The surface that this nanobody covered on its target, a phage protein from Morganellaceae, was built mostly of helices, with contributions from the intervening loops. It mixed exposed aromatic rings with acidic and neutral polar side chains.

Target sequence: MMKTTDQYLVQIITAAGHDPSDITDAVWAAGYRKTDFTTEQVIEMAVNQTADTVLNGFPVETLPKTLDDLSQYHLNGIIFEAKWKGTPATVASTVLVNGYSKEYKK

Starting nanobody: EVQLVESGGGLVQPGGSLTLSCAASGQIFSKFTMAWYRQAPGKKRELVAAIDKGGSTRYMDSVKGRFTISRDNAKNSVYLQMNSLRAEDTAVYYCAAISLGSWRFAFWGQGTLVTVSS

Backbone model:
């Protein structure tokens, strides 16, 4: 079951400020992860990030090397678009709806 | 490599207007989301406005209705028209080229100072 509210996440986002990249870093550092990417989604993300790097002149060091790298780019995209809708609660809800959660794994 | 150069900053009275410009050099300007950020002294940098490659615009709530972002892909330029300026708009304004998924290495300009003071 996917949560749609999380006061801890709202507090993290509020404390991180107004830069989507700072918000993304804080959410990831707090342990929020998405584990249900399909193989097709992973391939599409990797192709898009590689094309982005080559065609737009970004440093090759920015190429994603792992699924965690791709997931952080995906999370940043979600947060970037959600930030414009105004509140940390809205950003938090969007992150959760897209499948990011804080789960304990053994 | 993409280089971004901002211009148009200055001192203006409350209620006044300024137009910021950002000229990009490099190849594929039309593929970037272009954005304006600002950073006031002692505060974290904040995203003010963005315009995607298709021309759709986004604004932070406090500037909506007062600021207009636009782009001219033929001139590799992005603009920020700032109207009804307030003291709290005082900041260094940065142009940024943001590519999908590359937030850690967005290209940034050097910044242009806007001071709103009576």
């Amino acid at each position: 079951m996917m949560k749609t509210t999380d006061q801890y996440l709202v507090q993290i986002i509020t404390a991180a400020g107004h830069d989507p990249s700072d918000i993304t870093d804080a959410v990831w550092a707090a342990g929020y992860r998405k584990t249900d990417f399909t193989t097709e989604q992973v391939i599409e993300m990797a192709v898009n990030q590689t094309a982005d790097t080559v065609l737009n002149g970004f440093p090759v060091e920015t190429l994603p090397k792992t699924l965690d790298d791709l997931s952080q780019y995906h999370l940043n995209g979600i947060i970037f678009e959600a930030k414009w809708k105004g509140t940390p609660a809205t950003v938090a809800s969007t992150v959760l709806v897209n499948g990011y959660s804080k789960e304990y794994k053994k | 490599e993409v280089q971004l150069v901002e211009s148009g900053g200055g001192l203006v009275q409350p209620g006044g207007s300024l137009t910021l410009s950002c000229a990009a050099s490099g190849q594929i300007f039309s593929k970037f989301t272009m954005a304006w950020y600002r950073q006031a002294p002692g505060k974290k940098r904040e995203l003010v406005a963005a315009i995607d490659k298709g021309g759709s615009t986004r604004y932070m709530d406090s500037v909506k209705g007062r600021f207009t972002i636009s782009r001219d892909n033929a001139k590799n330029s992005v603009y920020l028209q700032m109207n009804s300026l307030r003291a709290e708009d005082t900041a260094v304004y940065y142009c940024a080229a943001i590519s999908l998924g590359s937030w850690r290495f967005a290209f940034w300009g050097q910044g242009t100072l806007v001071t709103v003071s009576s």

Residues are numbered sequentially along each chain, without an antibody scheme. At the start, the binder's CDR1 lay against target L55 and N56, its CDR2 against E81 and W84, and its framework against H18, P20, F80 and W84. CDR3 spread over a region including target D52, F58 and Y73. All structures and changes in binding described here were computed, and none was measured.

## Design 1: R104N

The CDR3 edit R104N was predicted to diminish binding. The arginine had formed a hydrogen bond with target Q72, and the shorter, uncharged asparagine may have lacked the reach to replace it. The variant could not be placed reliably on the target, so its contacts remained unknown.

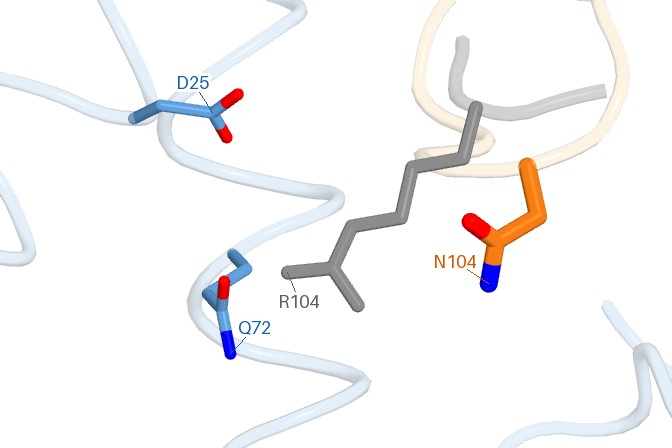
Binder edit R104N, with the old side chain in gray, the new one in orange, and target D25 and Q72 in blue. Each close-up shows one of several predicted models, with close polar atoms joined by dashes; the text goes by what most predictions agree on, which may be fewer bonds.

## Design 2: R104Y and F105W

With R104Y and F105W together in CDR3, predicted binding was reduced relative to the start. Binder R104 had bonded to target Q72, while binder F105 had rested on target F58 and T62. Losing the arginine or enlarging the ring could each have been responsible, and no dependable structure emerged to distinguish them.

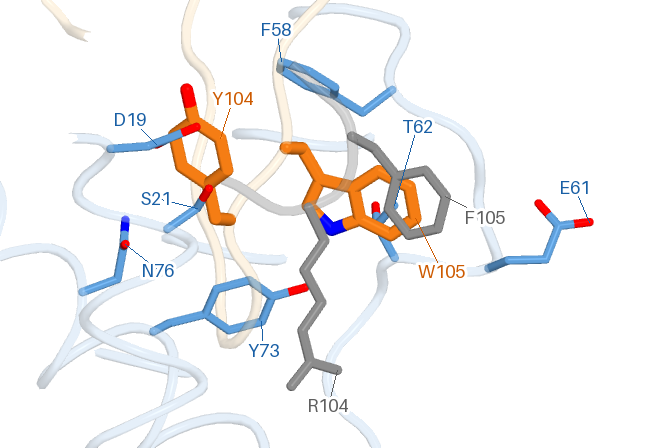
R104Y and F105W laid onto the earlier design's pose, near target S21, F58, T62 and Y73.

## Design 3: S102N

S102N left predicted binding essentially unchanged. In CDR3, the serine's contact with target F58 gave way to a hydrogen bond from asparagine to target T62. Elsewhere, binder I28 and F105 gained contacts with target N56 and P59, respectively, while binder I98 lost target F80. The gains and losses apparently balanced, and the starting design was retained.

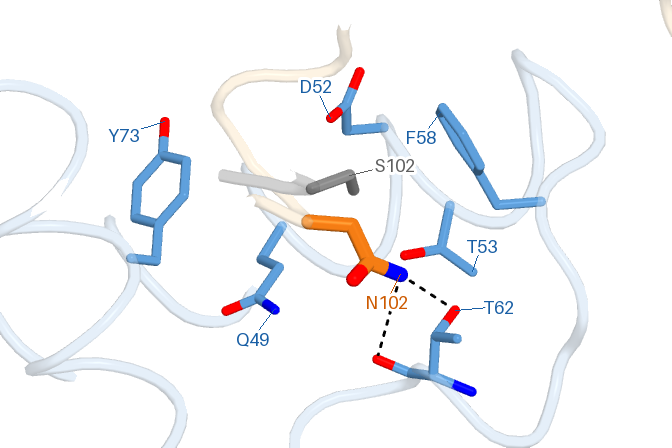
S102N among target residues including D52, T53, F58 and T62.

## Design 4: F107S

The design carrying F107S was expected to be a weaker binder than the start. This phenylalanine, at the end of CDR3, had packed against target F58. Serine offers little surface to an aromatic ring, a plausible reason for the decline, although the variant's position on the target was uncertain.

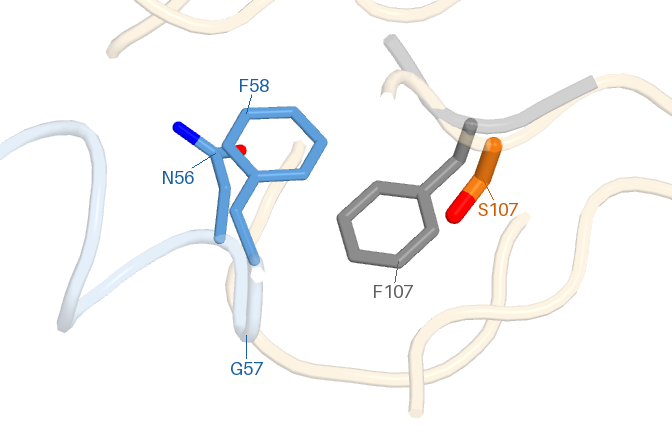
F107S beside target N56, G57 and F58.

## Design 5: R58G

In CDR2, R58G was expected to hurt binding. The arginine had made a salt bridge with target E81 and lain against target W84. Glycine has no side chain for either role, which probably explained the result, though the new complex could not be modelled with confidence.

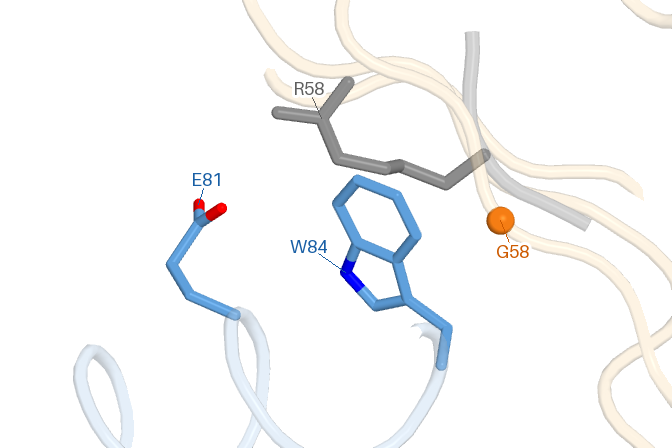
R58G beside target E81 and W84.

## Design 6: S102R and F107N

Combining the CDR3 edits S102R and F107N made no appreciable difference to predicted binding, so the start remained the best design so far. Binder R102 kept the serine's contact with target F58 and added hydrogen bonds to target T53 and Q49, including the latter's backbone. Binder N107 still touched F58, as the phenylalanine had. The new bonds may have offset the loss of the ring, or asparagine may simply have been tolerated better than serine at position 107.

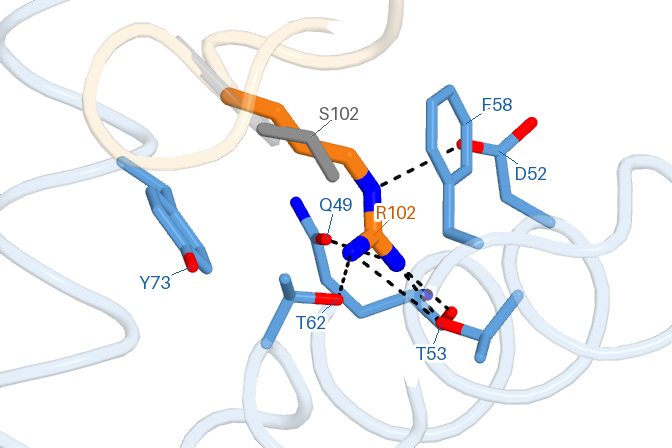
S102R with nearby target residues including Q49, T53 and F58.

## Design 7: I28T and K31I

The CDR1 pair I28T and K31I improved predicted binding and gave a new best design so far. Binder I28 had rested on target L55, whereas T28 found no lasting partner. Binder K31 had only grazed L55, whereas I31 settled against target N56. Farther away, framework M60 gained contacts with target K83 and W84, and binder T33 loosened from target F80.

A compact, nonpolar side chain may have suited position 31 better than a flexible lysine, but neither edit was tested alone. Both were carried forward.

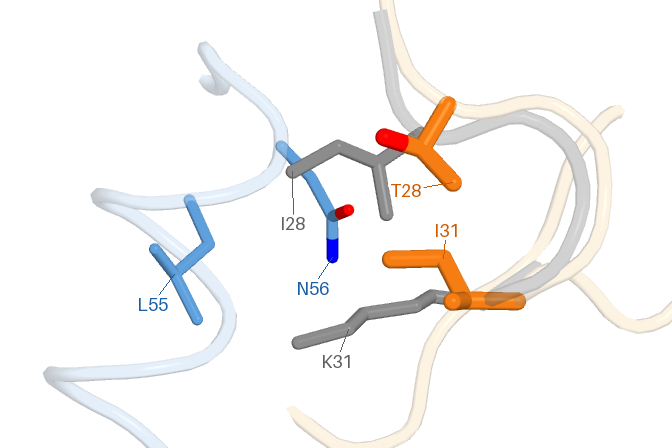
I28T and K31I beside target L55 and N56.

## Design 8: A50G and R58G

Predicted binding was greatly reduced when A50G and R58G were added to design 7. Both CDR2 residues had packed against target W84, and the arginine had also paired with target E81. No trustworthy arrangement was obtained, but the glycines presumably left the tryptophan less covered and may have made the loop more flexible.

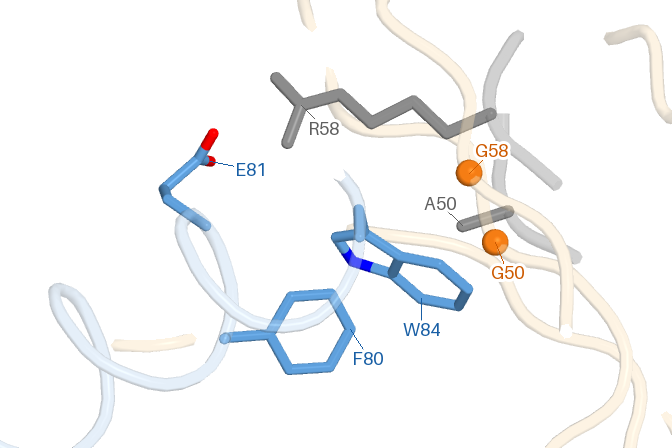
A50G and R58G near target F80, E81 and W84.

## Design 9: T33M and F105K

T33M in CDR1 and F105K in CDR3 were together predicted to diminish binding sharply. In design 7, binder T33 had only brushed target F80, and binder F105 had leaned on target T62. Putting a charge where a ring had packed could have been costly, as could lengthening residue 33. With the variant's placement unresolved, neither edit could be singled out.

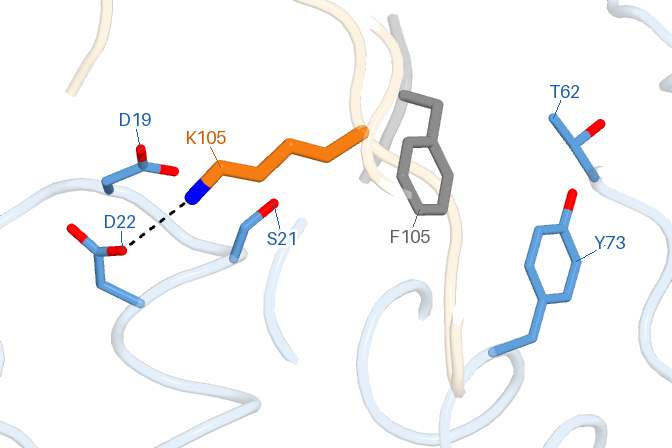
F105K with target D19, S21, D22, T62 and Y73.

## Design 10: I31F and R58Y

A much weaker binder than design 7 was expected from I31F and R58Y. Binder I31 in CDR1 had contacted target N56, and binder R58 in CDR2 had engaged target E81 and W84. Tyrosine can lie against tryptophan but cannot form a salt bridge, and phenylalanine may have crowded CDR1. The model was too uncertain to confirm either idea.

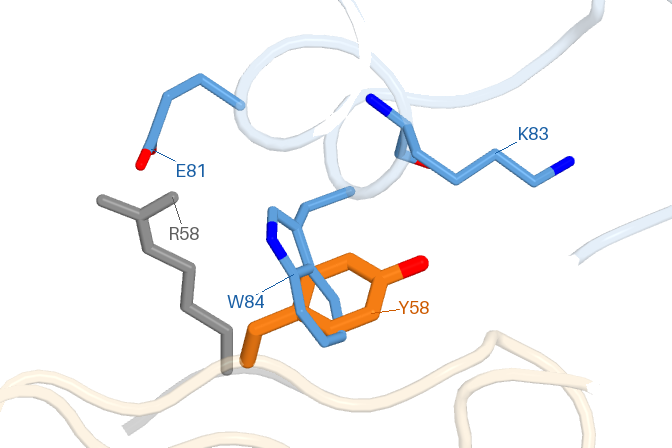
R58Y laid onto the earlier design's pose, beside target E81, K83 and W84.

## Design 11: G101Y

Predicted binding held about steady with G101Y, and the edit was not kept. The CDR3 glycine had bonded to target D52 through its backbone, whereas tyrosine packed against target N48, Q49 and D52. The site seemed to have room for a ring, but the added packing may only have compensated for the lost hydrogen bond.

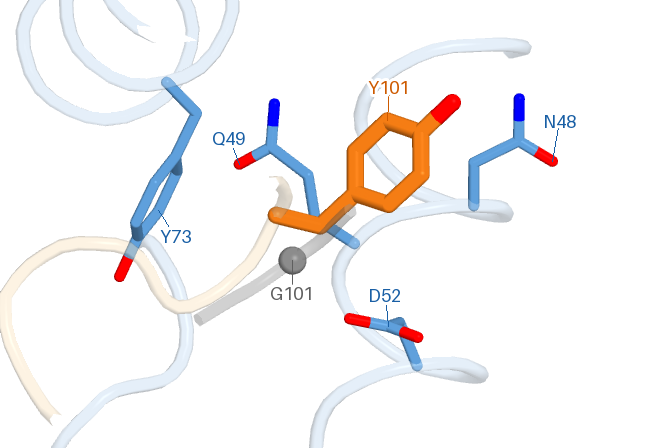
G101Y near target N48, Q49, D52 and Y73.

## Design 12: R58E

The CDR2 charge reversal R58E was expected to hurt binding severely. It put an acid where arginine had paired with target E81 and covered target W84. Although the variant had no well-defined binding position, repulsion from E81 was a likely contributor. Every replacement tried at this position had removed the positive charge, and each of those designs had fared worse.

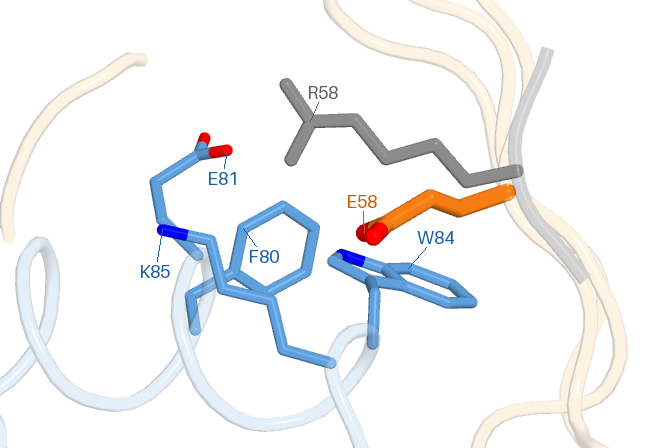
R58E laid onto the earlier design's pose, near target F80, E81, W84 and K85.

## Design 13: T33D

T33D in CDR1 was predicted to boost binding over design 7, making this the best design so far. The threonine had scarcely reached target F80, and the aspartate had no consistent target contact. The changes appeared in CDR3, where binder S102 left target F58, formed a hydrogen bond with Q49 and packed against Y73. Binder W103 exchanged its packing on target N76 for a bond to that residue through its own backbone.

The aspartate may have acted indirectly by shifting CDR3, as its own contacts did not explain the gain. It was carried forward.

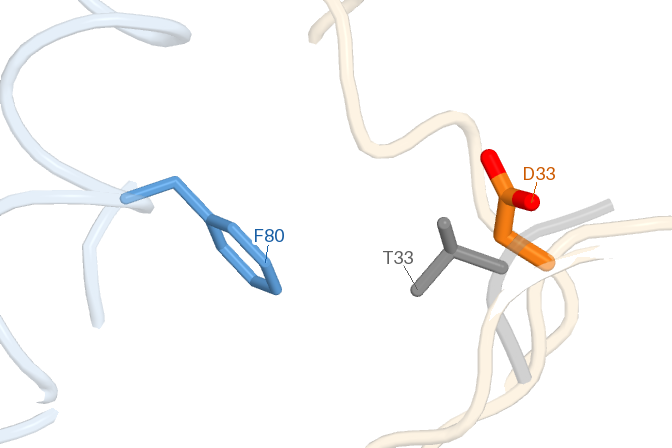
T33D shown with target F80.

## Design 14: W103Q

With W103Q, predicted binding was much the same, and design 13 stayed the best design so far. By this stage the CDR3 tryptophan lay against target F58 and T62, with its backbone bonded to target N76. Glutamine preserved the F58 contact and the backbone bond but not the T62 contact, and binder S102 lost target Y73. The large ring therefore appeared dispensable in this setting.

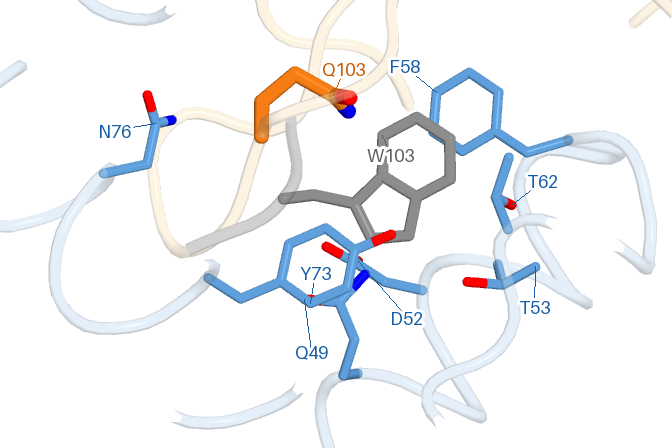
W103Q among target residues including F58, T62, Y73 and N76.

## Design 15: L100H and W103V

The CDR3 edits L100H and W103V strongly reduced predicted binding. Binder L100 had packed on target F80, but histidine lay against target N48, Q49 and D52, bonding to D52 and the backbone of N48. Binder residue 103 left target F58, T62 and N76 for S21 and F80.

Their neighbors also changed partners. Binder S102 bonded to target N76 instead of Q49, and binder F105 left target P59 and took up the Y73 contact that binder R104 lost. The loop seemed to have rearranged into a less favorable fit despite its new hydrogen bonds, though neither edit could be blamed alone.

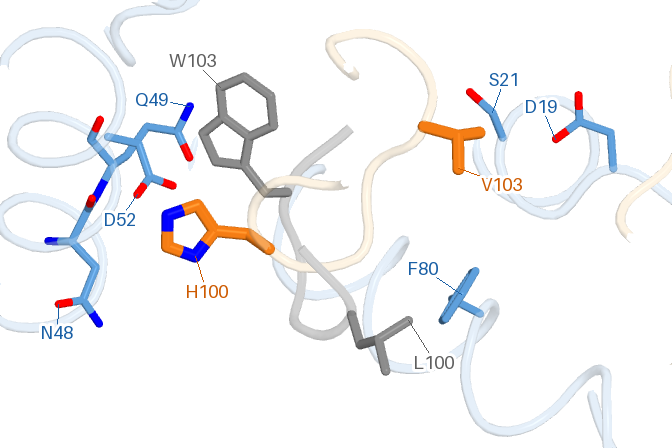
L100H and W103V, with the old binder laid onto the new pose, near target S21, N48, Q49, D52 and F80.

## Design 16: S102F and W103Q

Adding S102F and W103Q to design 13 was expected to give a stronger binder, and both CDR3 edits were kept. Binder S102 had bonded to target Q49 and touched Y73, whereas phenylalanine packed against N48 and Q49. Binder Q103 retained the tryptophan's contact with target F58 and formed hydrogen bonds with T53 and T62, without the earlier backbone bond to N76. Framework R45 also gained a salt bridge with target D19, and binder R104 a hydrogen bond with target S21.

Because W103Q alone had made little difference, the gain pointed to S102F, by itself or in cooperation with glutamine. The ring may have covered the target's amide side chains while helping Q103 reach the threonines.

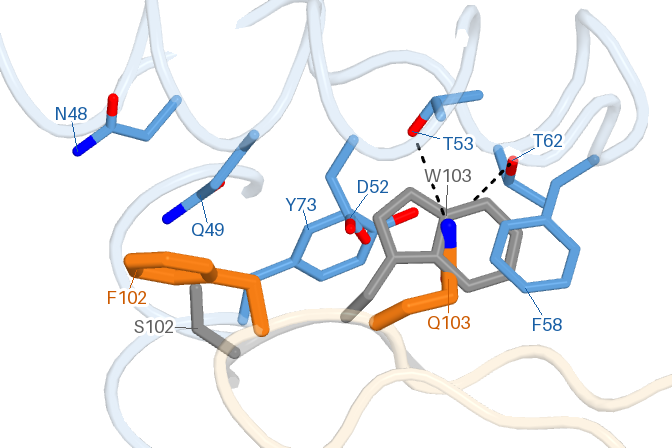
S102F and W103Q near target N48, Q49, T53, F58 and T62.

## What the predictions favored

Design 16 was the best overall, with predicted binding greatly improved over the start, although its interface was modelled with only moderate confidence. It carried I28T, K31I, T33D, S102F and W103Q.

Final nanobody: EVQLVESGGGLVQPGGSLTLSCAASGQTFSIFDMAWYRQAPGKKRELVAAIDKGGSTRYMDSVKGRFTISRDNAKNSVYLQMNSLRAEDTAVYYCAAISLGFQRFAFWGQGTLVTVSS

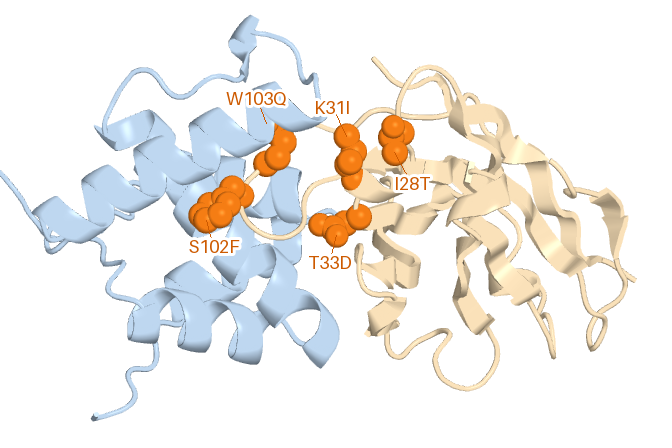
The whole final complex, with the target in pale blue, the binder in pale orange, and side chains that differ from the start as orange spheres.

Around target F80, E81 and W84, the predictions favored an arginine at binder position 58, supplying both charge and packing, alongside nonpolar L47, A50, M60, I98 and L100. Target F58 was met by the binder's aromatic F32, F105 and F107. In CDR3, the preferred combination was a ring at 102 against target N48 and Q49, and glutamine at 103 bonding to target T53 and T62. Binder S99 bonded to target D52, and the long, positive R104 reached target S21 and D25. In CDR1, the predictions favored isoleucine at 31 together with threonine at 28, and aspartate at 33 even without a direct contact.

They disfavored replacing binder R58, especially with an acid, shortening R104 to asparagine, or reducing F107 to serine. Paired edits that replaced F105 or L100 also fared poorly. Extra contacts alone did not ensure stronger predicted binding, particularly when CDR3 gave up existing partners to make them.